The binder covers a broad surface on a Bacteroides glycosyltransferase of family 2, possibly a single domain of that protein. The surface includes exposed strand edges, the helices beside them and several loops rich in aromatic side chains. The binder is a 67-residue minibinder whose three helices are followed by an extended tail that pairs with the target's strands.

Target sequence: MTAIKSQNRLFSIVIPTWNNLAFLKLCIQSIQRNSYYNHQIIVHVNDGSDGTLEWIKKAGIDYTHSEQNIGVCFAMNMMRTKVKTDYILFLNDDMYVLPFWDKVLYDEIEKLSDNYFFLSATSIQPHTQSASTILANYGDSIETFQEDKLLKEYMNYKINDWMGATIPPNIVHRDIWDLVGGYSIGIVI

Starting binder: SLLEEIVKALIQLAIKASDQLDSSEKFFDWAEKVLREKFGESPPLEEVLSRGEQIVKRVPIYAFSFS

Structure prediction before any mutation:
């Protein structure tokens, strides 16, 4: 961990999970190892009988729990009650954040004149390409993950021209989260 | 306020557009059409539309996804 010194937490990172402990551990490790700033981590555990519930309690990570899968929208609403920072970042439990990921996002936030924004990152993924992702295969399991290769190569990729909040990681101000009603709304326009 | 309602709607449209539109131009063309129909013409709407790319924005590569 090479974070610049701060005891203040910058983002509240909200991560829904559903019996996916090995990926969740790697996801959280990447936040701890690759972040520039300190963050609050909050996990919603759907079920958790694969050892997730026991692990999250032992790790002392803020969490919410449901006996069954309640879906991303309700999970996000439950986690909102634990948010203690100004920024809410939604992250999937099978994502690995890259060095300085948070500094780049926060630098973009600082360029804006107010809190009216919805920012998302481009992700790299192994088997499909979409408008918001880059196709490159660094493994699709914990056992095949090519971490060192990924960390050496990721800066070589160009982003696609896509604007819009499609997949995590994405970040909003907590007041905008409350204004839009979180991610739980069926879109009524 | 009306400004806040229009910003709310723009962000909701970005969420709805997930993986259905493949360029920012397509998204903002579509979003402008929807917002004008819903809210009519007003200074707050023009402000949101002129700032759209600052409000809903994608930033450089900072995650790997296993799936």
């Amino acid at each position: 961990m090479t974070a610049i010194k701060s005891q203040n937490r910058l983002f509240s990172i909200v991560i829904p999970t559903w019996n996916n402990l090995a990926f969740l551990k790697l996801c959280i490790q990447s936040i701890q190892r690759n972040s520039y700033y300190n963050h609050q981590i909050i996990v919603h555990v759907n079920d958790g009988s694969d050892g997730t519930l026991e692990w999250i309690k032992k790790a002392g990570i803020d969490y919410t729990h449901s006996e069954q899968n309640i879906g991303v929208c309700f999970a996000m609403n439950m986690m909102r009650t634990k948010v203690k920072t100004d920024y809410i970042l939604f992250l999937n439990d099978d994502m690995y954040v890259l060095p300085f990921w948070d500094k780049v996002l926060y630098d973009e936030i600082e360029k804006l004149s107010d809190n009216y924004f919805f920012l998302s990152a481009t992700s790299i993924q192994p088997h499909t390409q979409s408008a918001s992702t880059i196709l490159a295969n660094y493994g699709d399991s914990i056992e095949t993950f090519q971490e060192d290769k990924l960390l050496k190569e990721y800066m070589n990729y160009k982003i696609n021209d896509w604007m819009g909040a499609t997949i995590p990681p994405n970040i909003v101000h907590r007041d905008i989260w409350d204004l839009v009603g979180g991610y739980s709304i069926g879109i009524v326009i | 306020s009306l400004l806040e309602e229009i910003v709310k709607a723009l962000i909701q449209l970005a969420i709805k557009a997930s993986d259905q539109l493949d360029s920012s131009e397509k998204f903002f063309d579509w979003a402008e059409k929807v917002l004008r129909e819903k809210f009519g013409e007003s200074p707050p709407l023009e402000e949101v539309l002129s700032r759209g790319e600052q409000i809903v924005k994608r930033v450089p590569i900072y995650a790997f996804s296993f799936s």

All structures and binding effects here are predictions from modelled interfaces, and none is measured. Each round alters the baseline, the best design up to that point. Replacements are always in the binder, and the contact partners named are always in the target.

## Round 1: A17K and R58Q

Ala17, in a loop, grazes Trp162. Arg58, in the first strand, hydrogen-bonds to Thr122 and the backbones of Ala131, Asn160 and Trp162. Per the model, the pair of replacements probably leaves recognition of the target intact. Lys17 finds no steady partner, while Gln58 keeps the Thr122 bond and adds one to the Ser132 backbone. A neutral hydrogen-bonding group may suffice here, though neither replacement is tested alone. The baseline stays.

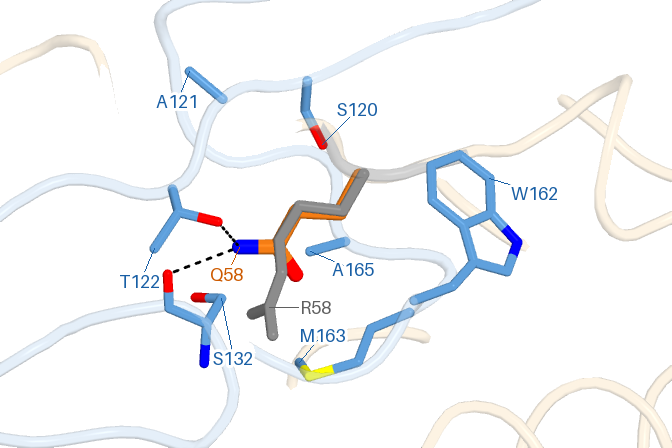
R58Q near Thr122, Ser132 and Trp162, with the old side chain gray, the new one orange and target residues blue. Only one of the repeated predictions is pictured each time, with dashes for its possible hydrogen bonds; the text goes by what most predictions agree on, which may be fewer bonds.

## Round 2: Q54R

Gln54, in the third helix, rests against Leu112. For the Q54R variant, the predicted affinity holds steady. The arginine only brushes Lys111, Leu112, Ser113 and Phe117, suggesting that the lost packing matters little. Gln54 remains.

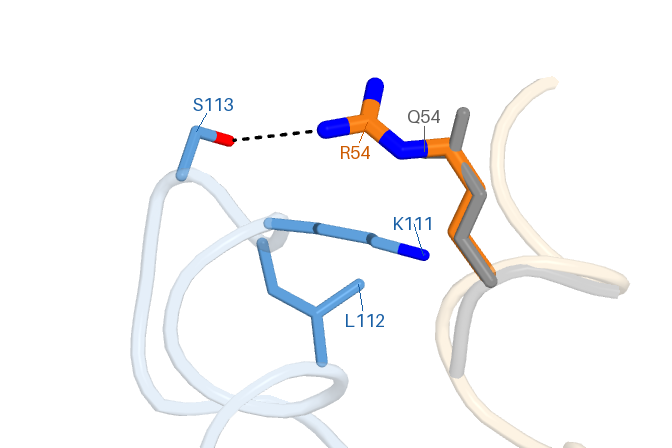
Q54R beside Lys111, Leu112 and Ser113.

## Round 3: F64H

Phe64, in the second strand, pairs its backbone with Tyr96 and lies against Ile124, Pro126, Tyr138, Phe145 and Leu150. The F64H variant is expected to bind about as well as the baseline. Histidine keeps all these partners except Pro126, so a smaller flat ring seems adequate. Phe64 is retained.

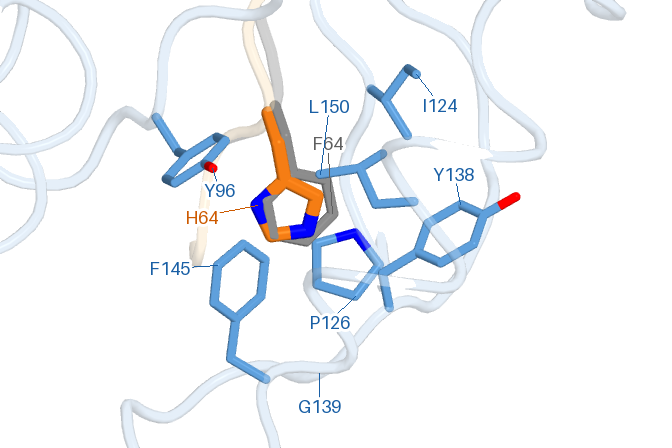
F64H among Ile124, Tyr138, Phe145 and Leu150.

## Round 4: F66M

Phe66, near the tail's end, nestles among Phe23, Leu26, Asp94, Phe145 and the loop from Gly139 to Ser141. The predicted consequence of F66M is preserved binding. Methionine touches less of the loop but still reaches Phe23, Leu26 and Phe145, and keeps the backbone bond to Asp94. Nonpolar bulk appears to count for more than aromaticity. The baseline is unchanged.

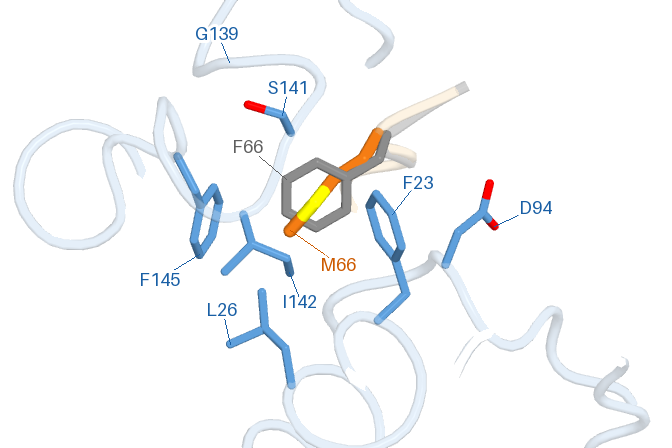
F66M with Phe23, Leu26, Asp94 and Phe145.

## Round 5: K8Y

Lys8, in the first helix, lies across Leu179 and Val180. The K8Y variant binds, by prediction, about as tightly as the baseline. Tyrosine contacts only Val180, and its ring apparently offers no advantage over lysine's carbon chain. Lys8 stays.

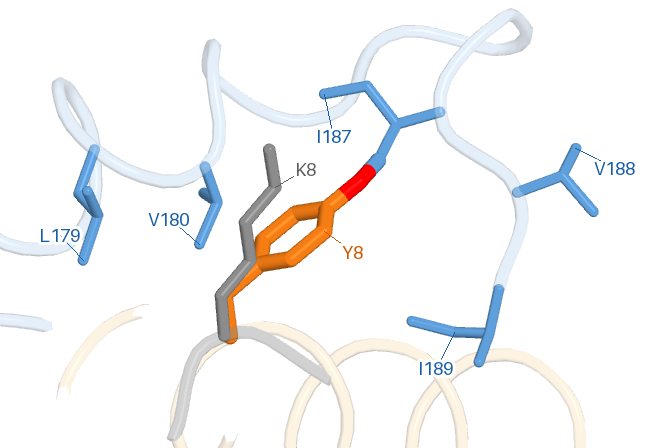
K8Y next to Leu179 and Val180.

## Round 6: D19E

Asp19 sits in the loop after the first helix, without a lasting target contact. Per the model, D19E probably enhances recognition. Glu19 packs against Tyr183, plausibly because an extra methylene extends its reach without changing its charge. Elsewhere, the binder's Ile15 gains contact with Phe118, while its Phe27 and Phe28 lose Trp162 and Met163. D19E joins the baseline.

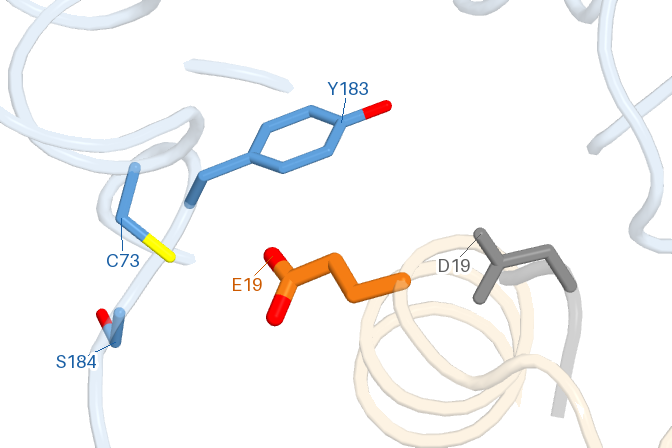
D19E near Tyr183 and Ser184, with the old binder overlaid on the new pose.

## Round 7: F28L

Phe28, in the second helix, now has no steady partner on the target. For the F28L variant, the computed affinity declines. Leucine does touch Met163, while the binder's Leu13 loses Ile189. The contacts give no clear explanation, though the larger ring may support the binder's own fold. Phe28 is kept.

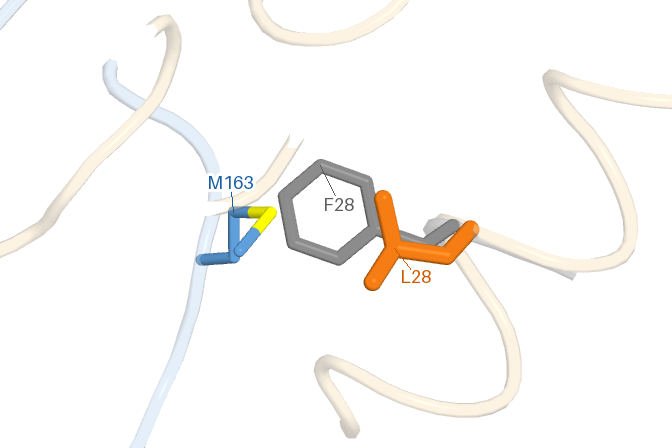
F28L beside Met163, with the old binder overlaid on the new pose.

## Round 8: E53M

Glu53, in the third helix, makes no consistent target contact in this baseline. E53M is expected to bind less tightly. Methionine packs against Met163, but the binder's Val59 loses Leu119. The new nonpolar contact may not repay the loss of an acidic side chain. The replacement is dropped.

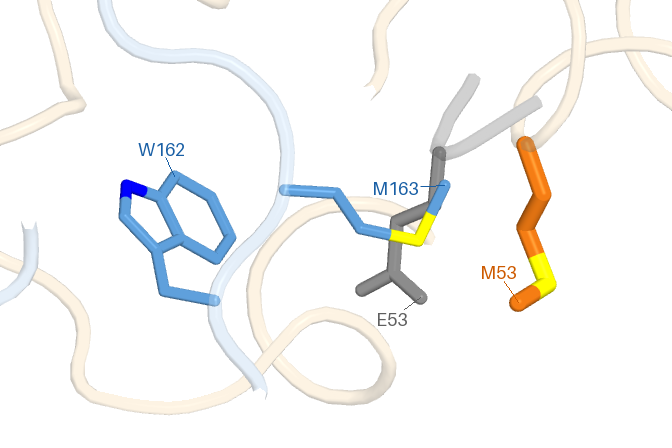
E53M near Trp162 and Met163.

## Round 9: I15G and E53D

Ile15, in the first helix, leans on Phe118 and Tyr183, while Glu53 has no regular partner. The modelled consequence of I15G with E53D is strengthened binding. Gly15 only skims Thr166, Ile187 and Val188, and Asp53 stays unengaged. No new packing accounts for the gain. Removing bulk might let the helix settle differently, but the two effects cannot be separated. Both replacements enter the baseline.

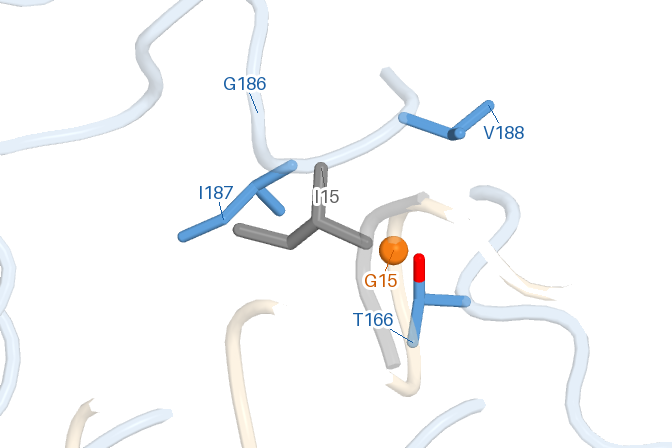
I15G near Thr166, Ile187 and Val188, with the old binder overlaid on the new pose.

## Round 10: K57R

Lys57, in the first strand, forms a salt bridge with Glu108, packs against Leu119 and pairs its backbone with Phe118 and Ser120. The K57R variant is predicted to bind about as tightly as the baseline. Arginine loses Leu119 but preserves the bridge and backbone bonds, so either long, positive side chain seems suitable. Lys57 remains.

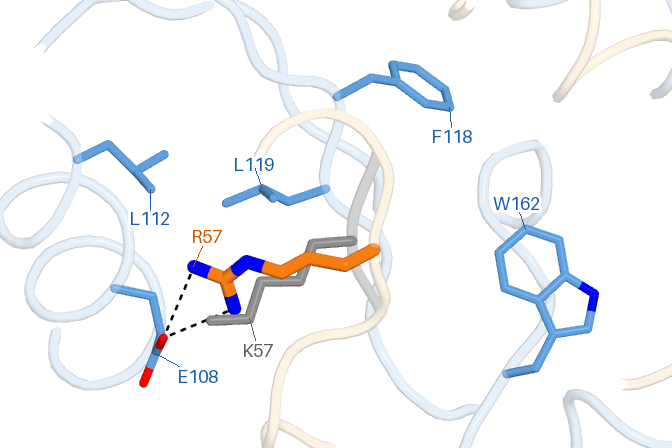
K57R with Glu108, Phe118 and Leu119.

## Round 11: F66Q

Phe66 still occupies the pocket lined by Phe23, Leu26 and Phe145, its backbone bonded to Asp94. Per the model, F66Q probably impairs recognition severely. No reliable pose emerges, so new contacts cannot be assigned. Since the similarly sized methionine is tolerated on an earlier baseline, the likely problem is a polar amide in a greasy pocket. Phe66 stays.

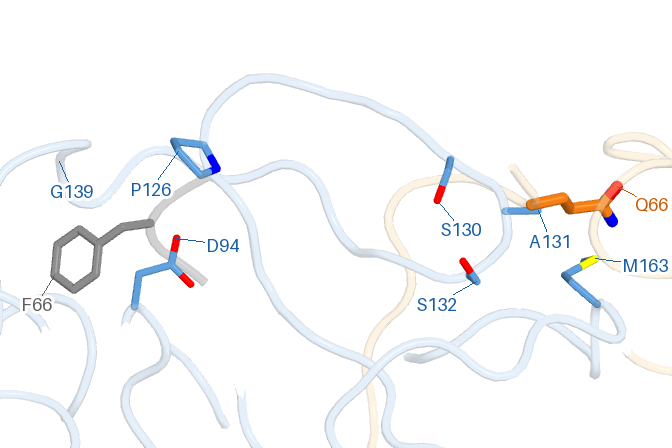
F66Q overlaid on the earlier pose, with Asp94, Pro126 and Gly139.

## Round 12: E4D and R51S

Glu4, in the first helix, lies against Tyr116 and Leu179. Arg51, in the third, forms a salt bridge with Asp114. For the double variant, the predicted affinity declines. Asp4 keeps Leu179 and hydrogen-bonds to Tyr116, whereas Ser51 has no steady contact. The broken salt bridge is a plausible cause, although either replacement could contribute. Neither is kept.

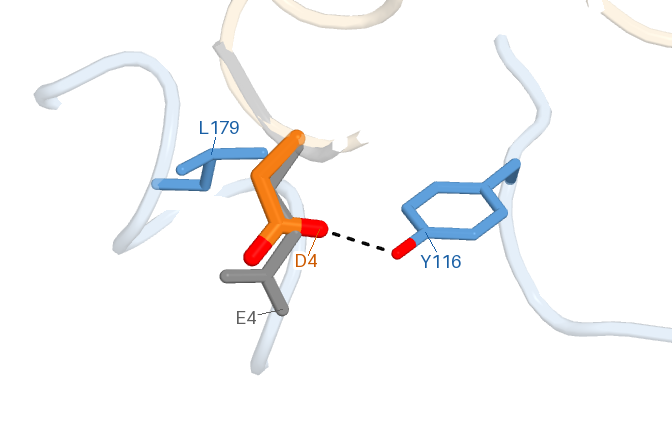
E4D beside Tyr116 and Leu179.

## Round 13: R51A

Here Arg51, the partner of Asp114, is replaced alone. The R51A variant is expected to bind far less tightly than the baseline. The model cannot place it with confidence. Alanine has neither the charge nor the reach for a salt bridge, which probably contributes to the loss. Arg51 is retained.

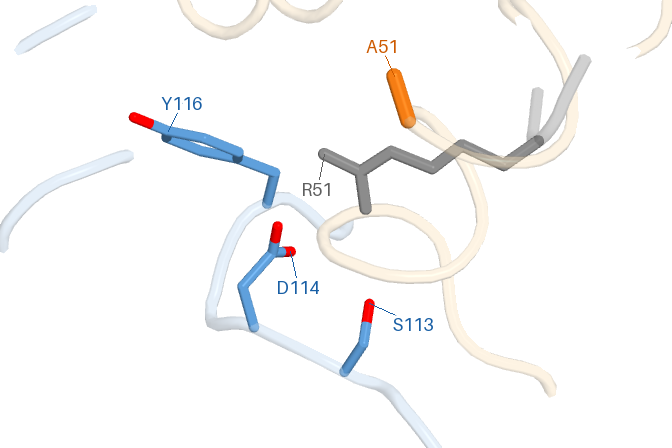
R51A overlaid on the earlier pose, near Asp114 and Tyr116.

## Round 14: R51T

Threonine now takes the place of Arg51 opposite Asp114. The predicted consequence is weakened binding. Thr51 makes no lasting contact. Serine, alanine and threonine all lack the bridge, consistent with a need for long, positive chemistry, though the contacts do not explain why alanine fares worst. The baseline holds.

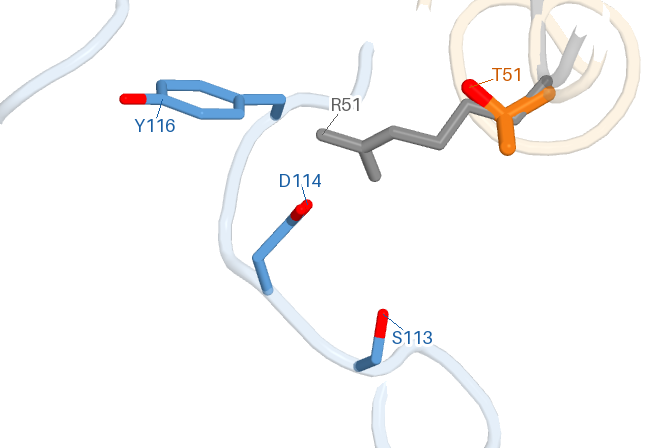
R51T near Ser113, Asp114 and Tyr116.

## Round 15: E4T

Glu4, packed against Tyr116 and Leu179, is now replaced by itself. In the model, the E4T variant binds less tightly than the baseline. Threonine keeps Leu179 but loses Tyr116, and the binder's Ser24 loses a hydrogen bond to Asp161. Glutamate's length may help it lie along the tyrosine ring, packing that aspartate also lacks. Glu4 stays.

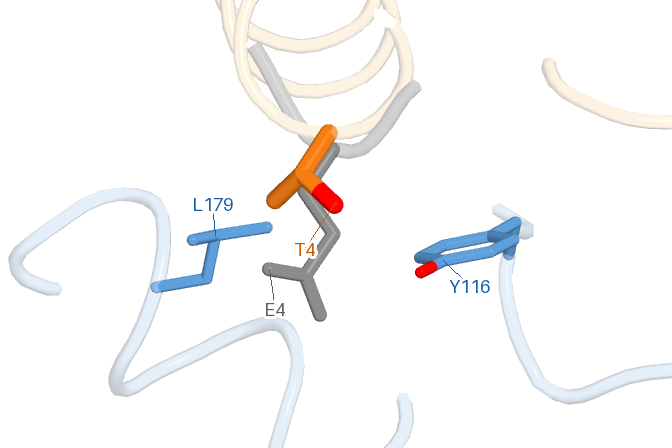
E4T with Tyr116 and Leu179.

## Round 16: D22A

Asp22, in the loop before the second helix, makes only glancing contact with Trp162 and Met163. Per the model, D22A probably impairs recognition greatly. No dependable pose results, and such light contacts cannot explain the loss. Aspartate often stabilizes turns and helix starts, so it may shape the binder itself. Asp22 is kept.

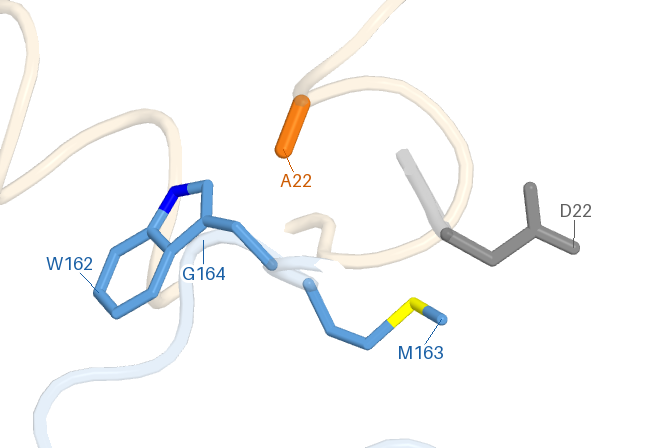
D22A overlaid on the earlier pose, near Trp162, Met163 and Gly164.

## Round 17: I61G

Ile61, opening the second strand, packs against Thr122, Ile124, Tyr157 and Ile159. For the I61G variant, the computed affinity improves. Gly61 gives up that packing and forms a backbone hydrogen bond with Thr122. Nearby, the binder's Lys57, Arg58 and Val59 gain packing against Glu108, Ser120 and Val104, respectively. Glycine's small size and flexibility probably let the tail fit the target strand more closely. I61G is carried forward.

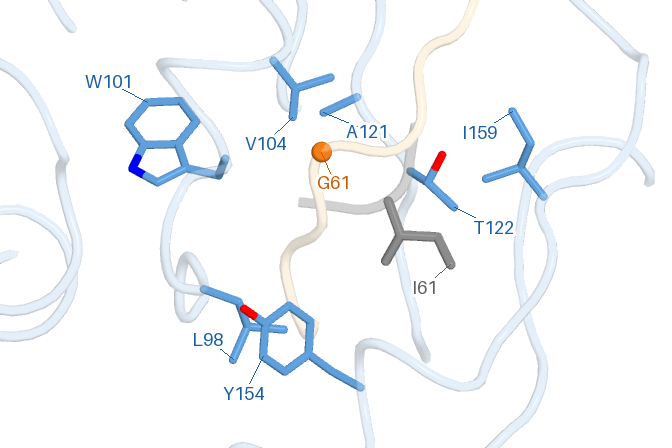
I61G among Trp101, Val104, Thr122 and Ile159.

## The resulting design

The best design carries I15G, D19E, E53D and I61G. It has a confidently modelled interface and is predicted to bind far better than the starting binder.

Final binder: SLLEEIVKALIQLAGKASEQLDSSEKFFDWAEKVLREKFGESPPLEEVLSRGDQIVKRVPGYAFSFS

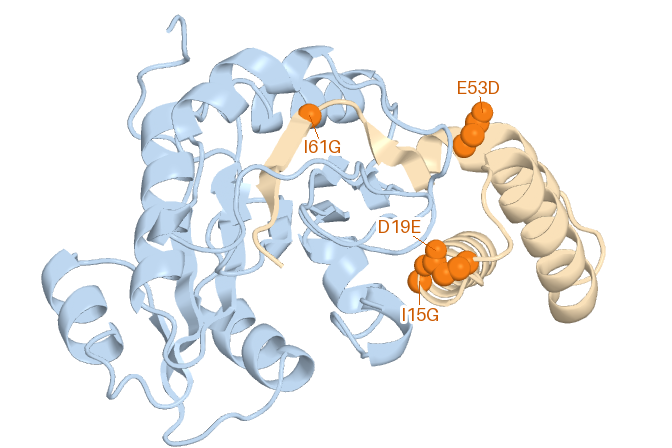
The whole final complex, with the target pale blue, the binder pale orange and the side chains that differ from the start as orange spheres.

## What the target wants

The predictions favor a binder whose tail, roughly positions 55 to 66, pairs its backbone with the target's Phe118, Ser120, Thr122, Ile124, Leu98, Tyr96 and Asp94. Along that tail, they favor glycine at 61, a flat ring at 64 and a large nonpolar side chain at 66, facing Phe23, Leu26 and Phe145. The binder's Val59 and Tyr62 also pack extensively, but alternatives are untested.

Positive charges suit the target's acids: arginine at 51 for Asp114, and lysine or arginine at 57 for Glu108. The first helix covers Tyr116, Phe118 and Leu179, with glutamate preferred at 4. Glu19 is favored, as are Gly15 and Asp53 together, while positions 8 and 54 tolerate the alternatives tried.

The predictions argue against a polar amide at 66, short neutral side chains at 51, threonine at 4 and methionine at 53. They also favor keeping Asp22 and Phe28, which seem to matter despite having little direct contact with the target.